# Reading a TIM barrel surface through one minibinder

The residue to notice on this target is a phenylalanine. It sits on a helix near the start of the chain, among smaller hydrophobic residues, with a lysine one turn before it. A binder that settles here has to cover that ring and still deal with the charged and polar groups around it.

The target is a xylose isomerase-like TIM barrel domain-containing protein, and the sequence shown may be one domain of it. The binder is a 71-residue minibinder: one helix, three strands and a long acidic loop. Both the structures and the shifts in binding described here are computed by models that predict and score interfaces; nothing was measured, and whether any of these designs really binds is unknown.

Target sequence: MREVRLKALRKASDFARIIGVPSITTHVGFIPENPLDPVYVSLIEVLKDVARFCGENGQEFWFETGQETPITLLRTIEDIGAENLGVNLDPANLLMYGKANPVDALDIIGTYVRGVHAKDGEYPTNGRELGKEKPIGKGRVNFPALISKLKALGYSGALTIEREISGPQQIEDIKRAKAYLETLC

Starting binder: MESAKELVEKIKKIFKEVFPDEDDITLKIESKDGTDGDDDDDDPKSFEVKMLLKDDDGEEFPIKIKLKKKK

Folding the sequences together gives this model.
């Protein structure tokens, strides 16, 4: 985590406090899988500072999922050791980055989930490309199982719909996704 | 009674008051749909405020703030 990112996170925390929002969310870039890696050790110290100033502002800090395995994220959260950490779960990104089955990820990080971005996608099959985003219900995220497991974990928040395409098809896809997901809740 | 448009402009105004000389942060505000039962397409209640920065390598990183409109 570079000093520029740390200053930006402080500004975002201060702004969120002023507008009355109790959390900020970001992905923190590359997290080394080896906890003995000096980059990992340095990242943990920086993230302790982030958790501290978010806590001083009465805020949680949420990791956005997708670019690391759930077990690496769990280790990171535990090594920071702060009580105001959470996860914004994006199940499609776990697939599209080739990192994990999203339903199984809830066994690892599910108690930290504070928000859900509902998006669908597929694993990559090309080592130079991400997996493809799909309309919700047409990809590999098992939403019935995911939602059932989130309920069992006590998650009561919304599933916030994301469809990262342009044009009128985005609107149609979001409407269909909302109707579909509401049948599962 | 505050409309979604009024809320968005208020947030932009607060941002400029707090960070008047901030040249390296772009502010984007997007309405968000979800399963929370909010069906008002013309006056949405959920927003994502993104503060967009670039790191020293030129990579954009967003910091996201989820906001729900109050009565």
């Amino acid at each position: 985590m570079r000093e520029v990112r740390l200053k930006a996170l402080r500004k975002a925390s201060d702004f969120a406090r002023i507008i009355g929002v109790p959390s900020i969310t970001t992905h923190v870039g590359f997290i080394p899988e080896n906890p003995l890696d000096p980059v990992y050790v340095s990242l943990i110290e920086v993230l302790k500072d982030v958790a501290r100033f978010c806590g001083e502002n009465g805020q949680e800090f949420w990791f956005e999922t997708g670019q690391e395995t759930p077990i690496t994220l769990l280790r990171t959260i535990e090594d920071i050791g702060a009580e105001n950490l959470g996860v914004n779960l994006d199940p499609a990104n776990l697939l599209m980055y080739g990192k994990a089955n999203p339903v199984d990820a809830l066994d690892i990080i599910g108690t930290y989930v504070r928000g859900v971005h509902a998006k669908d996608g597929e694993y990559p099959t090309n080592g130079r490309e991400l997996g493809k985003e799909k309309p919700i219900g047409k990809g590999r995220v098992n939403f019935p199982a995911l939602i059932s497991k989130l309920k069992a974990l006590g998650y009561s928040g919304a599933l916030t719909i994301e469809r990262e395409i342009s044009g009128p098809q985005q609107i149609e896809d979001i409407k269909r996704a909302k109707a579909y997901l509401e049948t599962l809740c | 009674m505050e409309s979604a448009k009024e809320l968005v402009e208020k947030i932009k105004k607060i941002f400029k008051e707090v960070f008047p000389d901030e040249d390296d942060i772009t502010l984007k505000i997007e309405s968000k749909d979800g399963t929370d039962g909010d069906d008002d397409d013309d006056d949405p209640k959920s927003f994502e405020v993104k503060m967009l920065l670039k790191d020293d390598d030129g990579e954009e990183f967003p910091i996201k703030i989820k906001l729900k409109k109050k009565k």

The phenylalanine is F15 of the target. The binder happens to have an F15 too, and in the starting model the two touch. I11, I14, F19 and M51 of the binder also reach the target's F15. Elsewhere, binder strand 3 runs beside the target's T25, and the binder's acidic loop lies near target residues 158 to 162 and the helix carrying K178 and E182.

Each variant below is compared with the parent, meaning the best design at that point.

## The acidic loop and the end of strand 3

The first variant carries three substitutions: T35M, D39W and L67D. In the parent, T35 is in the loop, where it pairs backbone to backbone with the target's L159, adds a side-chain hydrogen bond to that residue's backbone, and touches L159, L181, E182 and C185. D39, further along the loop, forms a salt bridge with the target's K178. L67, near the end of strand 3, rests against V21.

Against the target, this triple variant is predicted to perform far worse than the parent, which stays in place. M35 now leans on I171 and I174 and has lost its bonds to L159. W39 has only slight contact with K178 and no salt bridge, while D67 just grazes V21, P22 and S23. A charged aspartate is a poor match for V21, which may be part of the problem, but the three changes can't be separated.

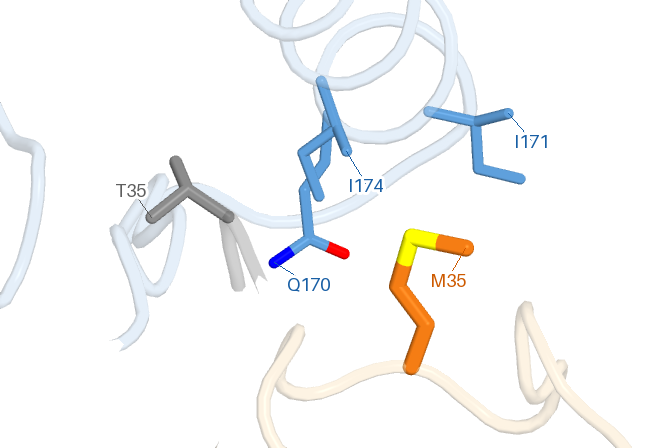
Close-up of T35M, with the old binder laid onto the new pose: old side chain gray, new one orange, and target residues Q170, I171 and I174 blue. The close-ups each come from a single predicted structure, whose polar contacts are dashed; the discussion ignores those that don't recur across predictions.

## Strand 2 over the first helix

The next variant makes one change, E48R. E48 is on strand 2, and in the parent its negative charge lies close to another one, the target's E162. An arginine would put opposite charges together there.

Note re E48R: it weakens the predicted affinity for the target, and by a large margin. The parent is kept. The model gives no pose it trusts, so there are no new contacts to read. Charge pairing with E162 would have suggested a different result, and the parent's contacts don't explain this one.

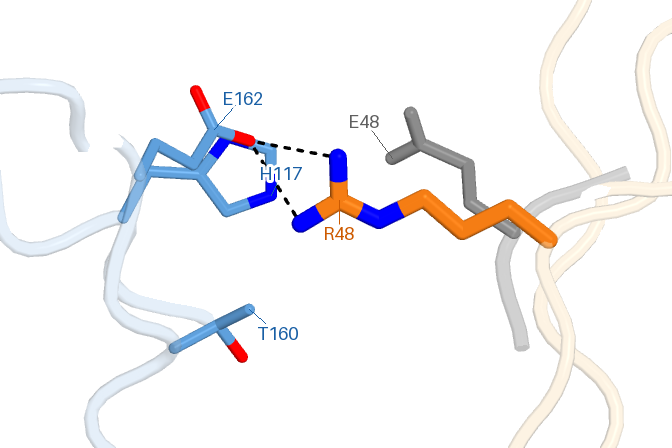
Close-up of E48R, with target residues H117, T160 and E162.

Another variant combines E48Q, L53R and F61I. E48 is the residue just described. L53, also on strand 2, packs against A8 on the target's first helix. F61, on strand 3, covers R5 and A8.

Scored against the target, this combination shows a large predicted loss in affinity, and the parent remains. Again the model can't place the binder reliably. L53R puts a charge where a hydrophobic side chain had met A8, a plausible source of trouble, though nothing here isolates it from the other two.

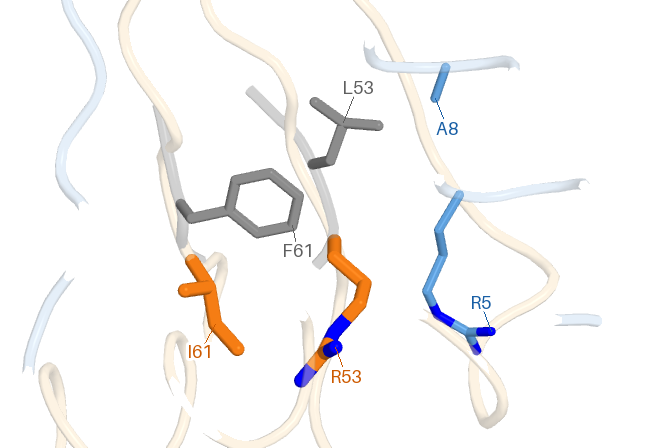
Close-up of F61I and L53R, with target residues R5 and A8.

M51T is a single substitution in the middle of strand 2. M51 lies across the target's K11, A12 and F15, so it helps cover the central ring.

Taken on its own, M51T appears to disfavor binding strongly in the model's prediction, and the parent stands. No dependable pose comes back. Threonine is shorter and more polar than methionine, so it probably covers less of this hydrophobic patch.

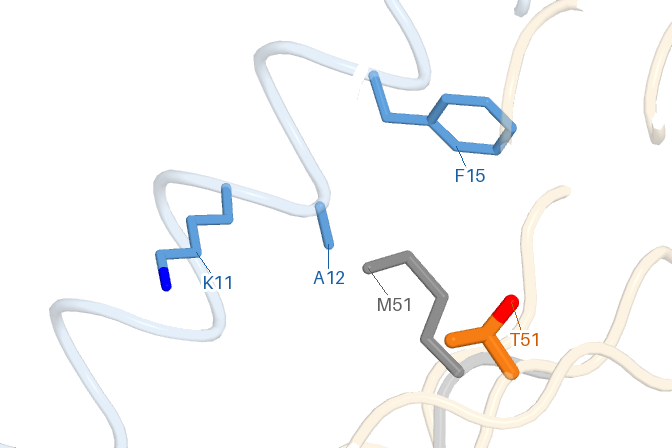
Close-up of M51T, with target residues K11, A12 and F15.

## Strand 3 beside T25

K64R changes a residue in the middle of strand 3. K64 pairs backbone to backbone with the target's T25, and its side chain forms a salt bridge with the target's E64. The substitution keeps the positive charge.

Against the target, the K64R variant is predicted to perform worse than the parent, which is kept. Yet R64 retains the T25 pairing and the salt bridge with E64, and gains another salt bridge with E162. The contacts alone don't account for the loss. An added salt bridge is not a guarantee of a better score.

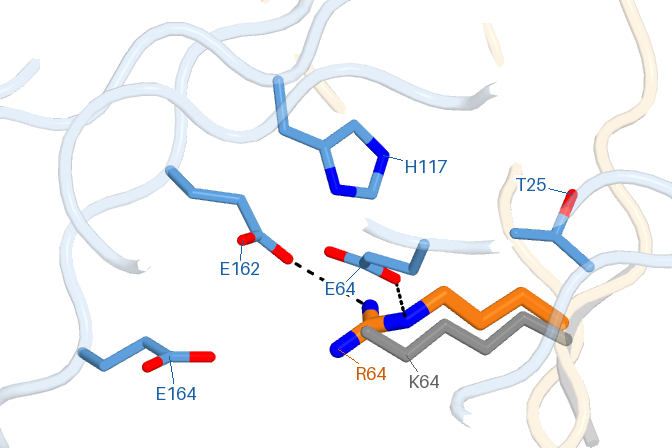
Close-up of K64R, with target residues T25, E64, H117, E162 and E164.

K64Q, at the same position, gives up the charge but keeps a polar side chain of fair length.

Note re K64Q: predicted affinity for the target drops sharply, so the parent stays. Q64 still pairs with T25 and swaps the salt bridge with the target's E64 for a hydrogen bond. Binder E48 even gains a hydrogen bond to H117. Losing the charge pair could contribute, but K64R kept that pair and also lost ground, so the cause remains open.

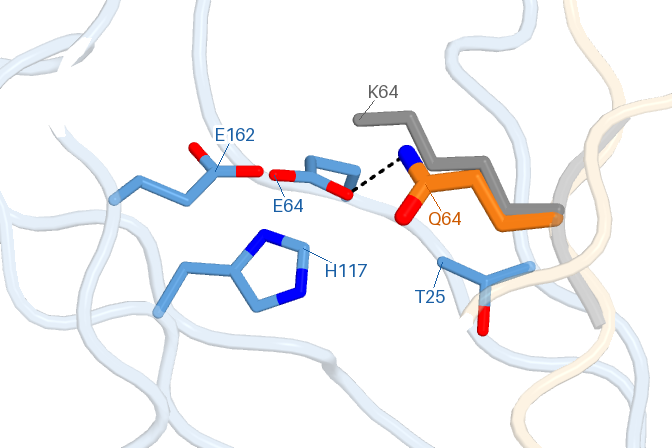
Close-up of K64Q, with target residues T25, E64, H117 and E162.

## Between the loop and the F15 patch

T35V returns to the loop with a single change. T35 makes backbone and side-chain hydrogen bonds to L159 and touches L159, L181, E182 and C185. Valine has nearly the same shape as threonine but no hydroxyl group.

Taken on its own, T35V appears to be binding-neutral, as far as the model can predict. With no gain, the parent is retained. V35 keeps the backbone pairing with L159, loses the side-chain hydrogen bond, and rests against K178, L181 and E182. The similar size of the two side chains may be why the swap is tolerated.

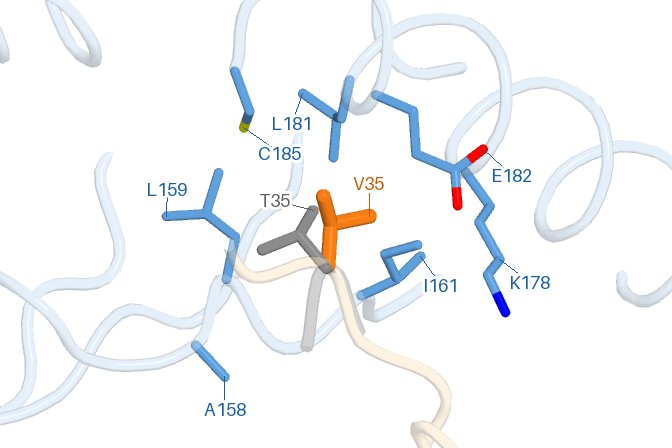
Close-up of T35V, with target residues A158, L159, I161, K178, L181, E182 and C185.

E48A takes strand 2's glutamate down to a small, uncharged side chain. That removes the like charge near the target's E162.

Scored against the target, the E48A variant shows a large predicted loss in affinity, and the parent holds. The model has no credible pose to offer. If repulsion from E162 were the main issue at this position, alanine should have helped; the listed contacts don't say what E48 contributes instead.

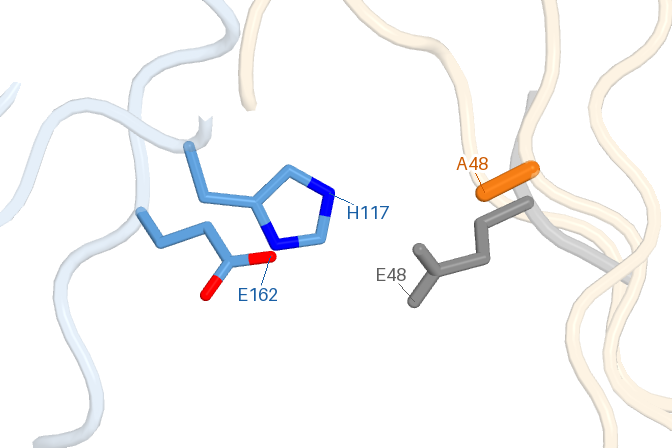
Close-up of E48A, with target residues H117 and E162.

M51W puts a large aromatic side chain where M51 had covered K11, A12 and F15.

Against the target, the M51W variant is predicted to perform far worse than the parent, which remains in use. The complex can't be modelled with any certainty. Tryptophan is hydrophobic, so loss of greasy character is not the obvious reason; its bulk may simply be too much for the space.

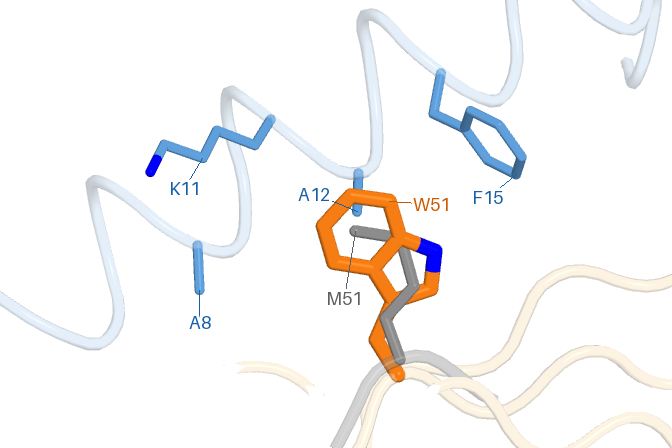
Close-up of M51W, with target residues A8, K11, A12 and F15.

T35I is one carbon larger than the valine seen at this loop position. As before, the parent's T35 has both hydrogen bonds to L159 and its contacts with L159, L181, E182 and C185.

Note re T35I: it weakens the predicted affinity for the target, and the parent is unchanged. I35 keeps the backbone pairing with L159 and touches K178, L181 and E182, the same contacts valine made. Binder D36 loses its contact with A158. Since valine held level, the extra size is a likelier culprit than the missing hydroxyl.

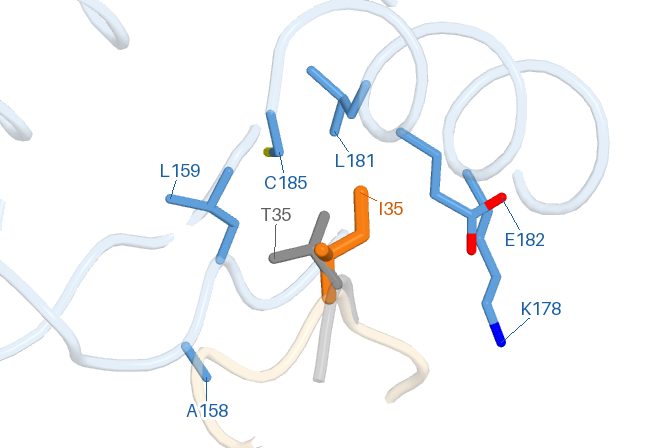
Close-up of T35I, with target residues A158, L159, K178, L181, E182 and C185.

F19H changes the residue just after the binder's helix. F19 packs against the target's K11 and F15, closing one side of the central patch.

Taken on its own, F19H appears to disfavor binding by a wide margin in the prediction, so the parent is kept. No reliable placement is available. Histidine is still aromatic but more polar than phenylalanine, and is probably less at home against F15.

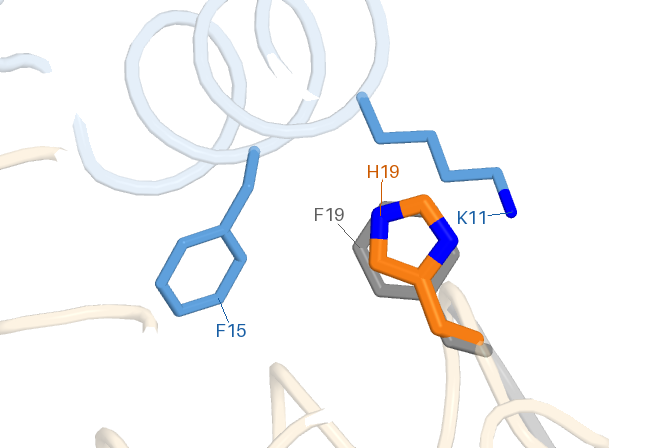
Close-up of F19H, with target residues K11 and F15.

G34V sits in the loop just before T35. G34 has no side chain to offer; its one contact is a hydrogen bond from its backbone to the target's K178.

Scored against the target, the G34V variant shows a large predicted gain in affinity. It becomes the new parent. V34 keeps the backbone hydrogen bond to K178 and now packs against A158 and T160. Nearby, D36 trades its contact with A158 for a backbone hydrogen bond to E182, though its own charge now lies near that glutamate's. L53 reaches V4, while F61 loses A8. The likely benefit is a hydrophobic side chain where there had been none.

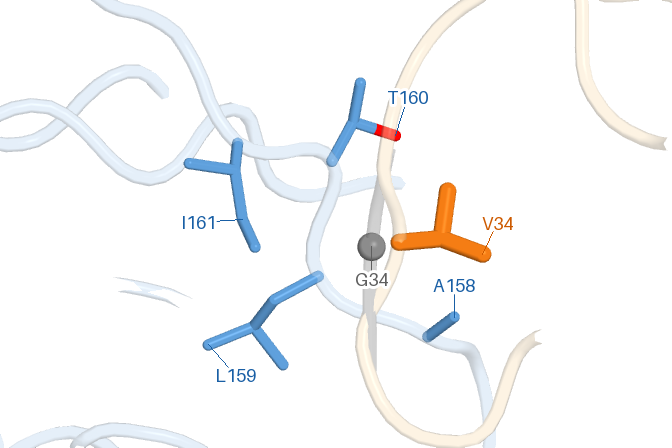
Close-up of G34V, with target residues A158, L159, T160 and I161.

## Strands 2 and 3 together

From this G34V parent, one variant combines M51P, K64T and K66L. M51 still covers K11, A12 and F15. K64 holds its T25 pairing and its salt bridge with the target's E64. K66, further along strand 3, packs against the target's W62.

Against the target, this triple variant is predicted to perform far worse than the parent, which stays. The model settles on no clear pose. Proline lacks the backbone hydrogen that strands commonly use for pairing, so M51P is a reasonable suspect, but only a suspect while three changes travel together.

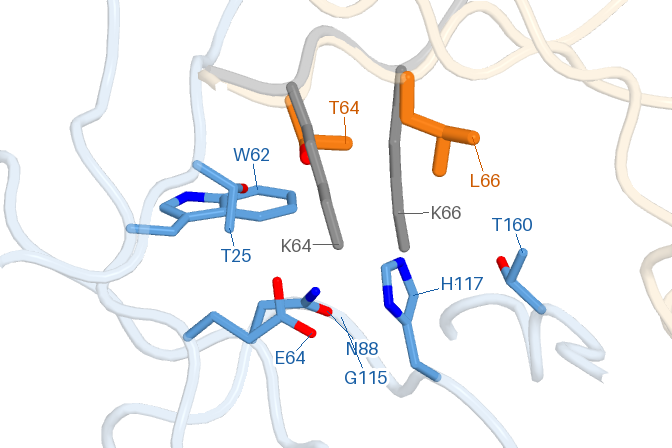
Close-up of K64T and K66L, with target residues T25, W62, E64, N88, G115, H117 and T160.

The next variant joins F15M, M51A and L53F, all on the binder. F15, in the helix, meets the target's own F15. M51 covers K11, A12 and F15, and L53 now packs against V4.

Note re F15M, M51A and L53F: together they greatly weaken the predicted affinity for the target, and the parent is kept. The pose is too uncertain to interpret. Two of the changes trim or replace side chains that cover the target's F15, which may matter, but the effect can't be assigned to any one of them.

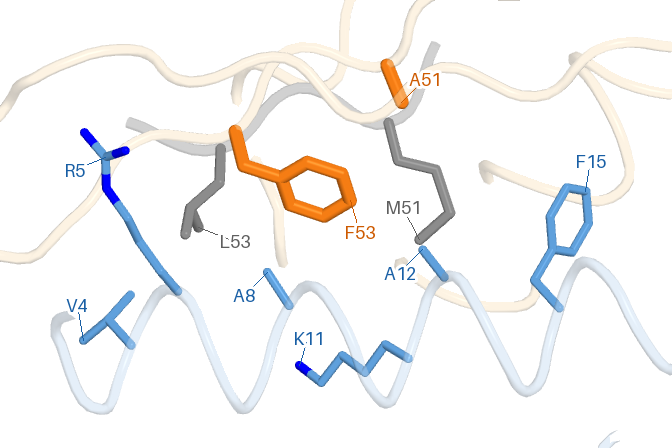
Close-up of M51A and L53F, with target residues V4, R5, A8, K11, A12 and F15.

A further variant combines D33A, K64T and L67Y. D33, in the loop, pairs backbone to backbone with the target's I161 and touches I174. K64 has its T25 pairing and the salt bridge with E64. L67 rests against V21.

Taken together, D33A, K64T and L67Y appear to favor binding, a plain predicted improvement, and the trio becomes the new parent on top of G34V. A33 keeps the backbone pairing and packs against I161. T64 keeps the T25 pairing but gives up the salt bridge. Y67 touches both I19 and V21, so its larger aromatic side chain may cover more hydrophobic surface. L53 also picks up R5 and K66 picks up H117, while I65 loses I24. Which substitution matters most is unresolved.

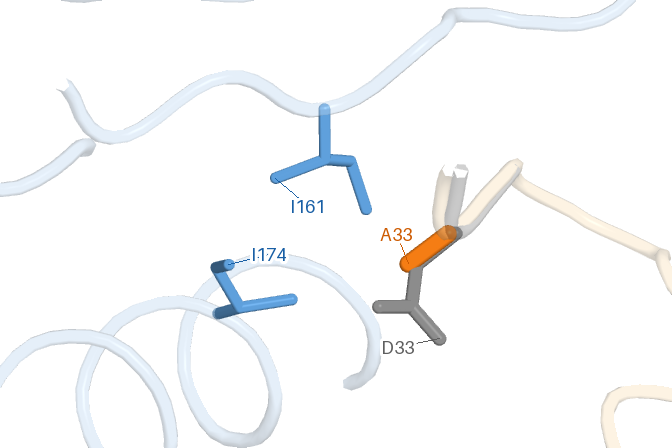
Close-up of D33A, with target residues I161 and I174.

## The loop again, and K66

T35Y tests a large aromatic side chain in the loop. In the new parent, T35 still makes both hydrogen bonds to L159 and touches L159, L181, E182 and C185.

Scored against the target, the T35Y variant shows a predicted loss in affinity, and the parent is kept. Y35 holds the backbone pairing and touches L159, E182 and C185. D36 regains A158, but V34 loses its backbone hydrogen bond to K178, I25 loses A8 and L53 loses R5. Tyrosine is probably too large to fit without disturbing its neighbors.

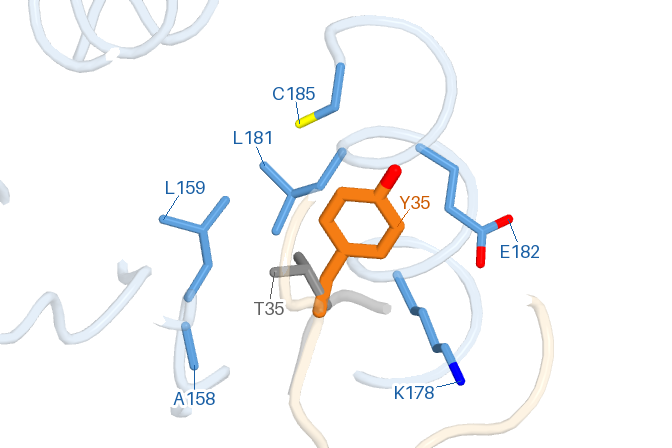
Close-up of T35Y, with target residues A158, L159, K178, L181, E182 and C185.

Another variant combines I14A, E22D and G37M. I14, in the helix, packs against the target's F15 and I19. E22, in the loop after the helix, forms a salt bridge with K11. G37, in the acidic loop, only skims E182.

Against the target, this variant is predicted to perform far worse than the parent, which stays. M37 gains a broad set of contacts: I147, L150, K151, Y155, S156 and L159, plus a backbone pairing with G157. D22 keeps its salt bridge, but A14 hardly reaches F15 and I19. T35 loses its side-chain hydrogen bond to L159 and its packing there, and I25 loses A8. Alanine's small size may leave the F15 patch thinly covered, though the three effects remain tangled.

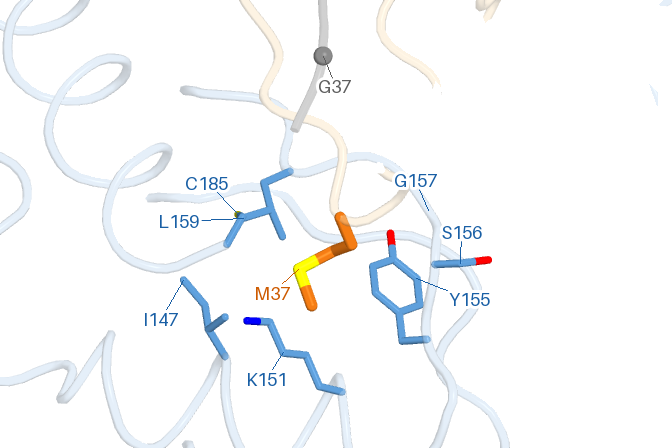
Close-up of G37M, with the old binder laid onto the new pose and target residues I147, K151, Y155, S156, G157, L159 and C185.

K66L appears here as a single change. K66 makes a hydrogen bond to the target's N88 and packs against H117.

Note re K66L: it weakens the predicted affinity for the target, so the parent is retained. L66 has only faint contact with V21 and T160, and I25 loses A8. Leucine can't form a side-chain hydrogen bond, a likely handicap beside N88.

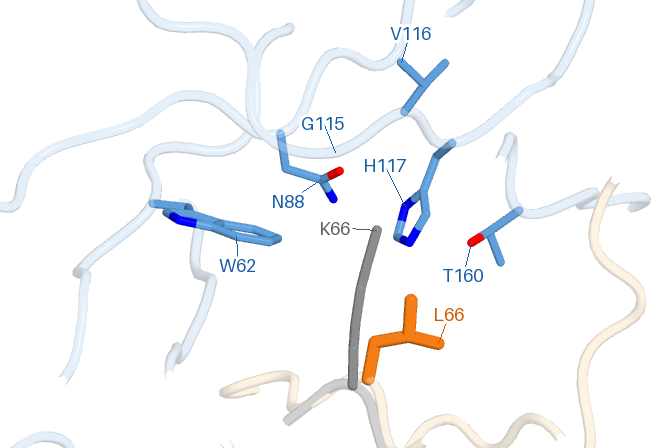
Close-up of K66L, with target residues W62, N88, G115, V116, H117 and T160.

The best design overall is therefore the one carrying D33A, G34V, K64T and L67Y, with a large predicted improvement over the start.

Final binder: MESAKELVEKIKKIFKEVFPDEDDITLKIESKAVTDGDDDDDDPKSFEVKMLLKDDDGEEFPITIKYKKKK

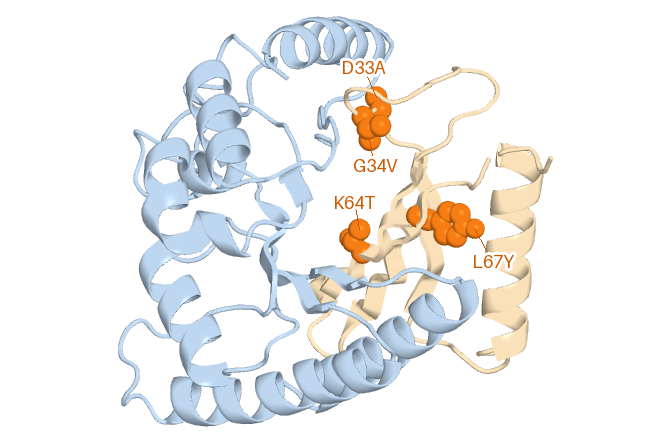
The whole final complex, with the target pale blue, the binder pale orange, and the side chains that differ from the start shown as orange spheres.

## What this target wants from a binder

The predictions favor a hydrophobic cover over the target's F15. Binder I11, I14, F15, F19 and M51 all touch it in the final model. F19 should stay phenylalanine rather than histidine, and M51 looks sensitive to size, since both threonine and tryptophan fail there as single changes. Thinning this group is best avoided, although the losses involving I14 and binder F15 came with other substitutions.

In the loop, position 34 favors a small hydrophobic side chain near T160, with its backbone bond to K178 intact. Position 35 suits a compact residue: threonine and valine score alike, while isoleucine and tyrosine score worse.

On strand 2, glutamate at position 48 is worth keeping. Arginine and alanine each cost a great deal, even though E162 is close by; the final model shows E48 bonded to H117, a possible but unproven reason. L53 is probably best left hydrophobic, on weaker evidence.

On strand 3, K66 needs its polar reach toward N88. At position 64, arginine and glutamine both lose, while threonine appears in one poor combination and one good one, so its own value is unsettled. Tyrosine at 67 and alanine at 33 are promising only as part of that good combination.

The broadest caution is about counting contacts. A new salt bridge at position 64 and a wide new footprint at position 37 both came with predicted losses. Here, the predictions favor keeping the central patch well covered and filling small gaps beside it.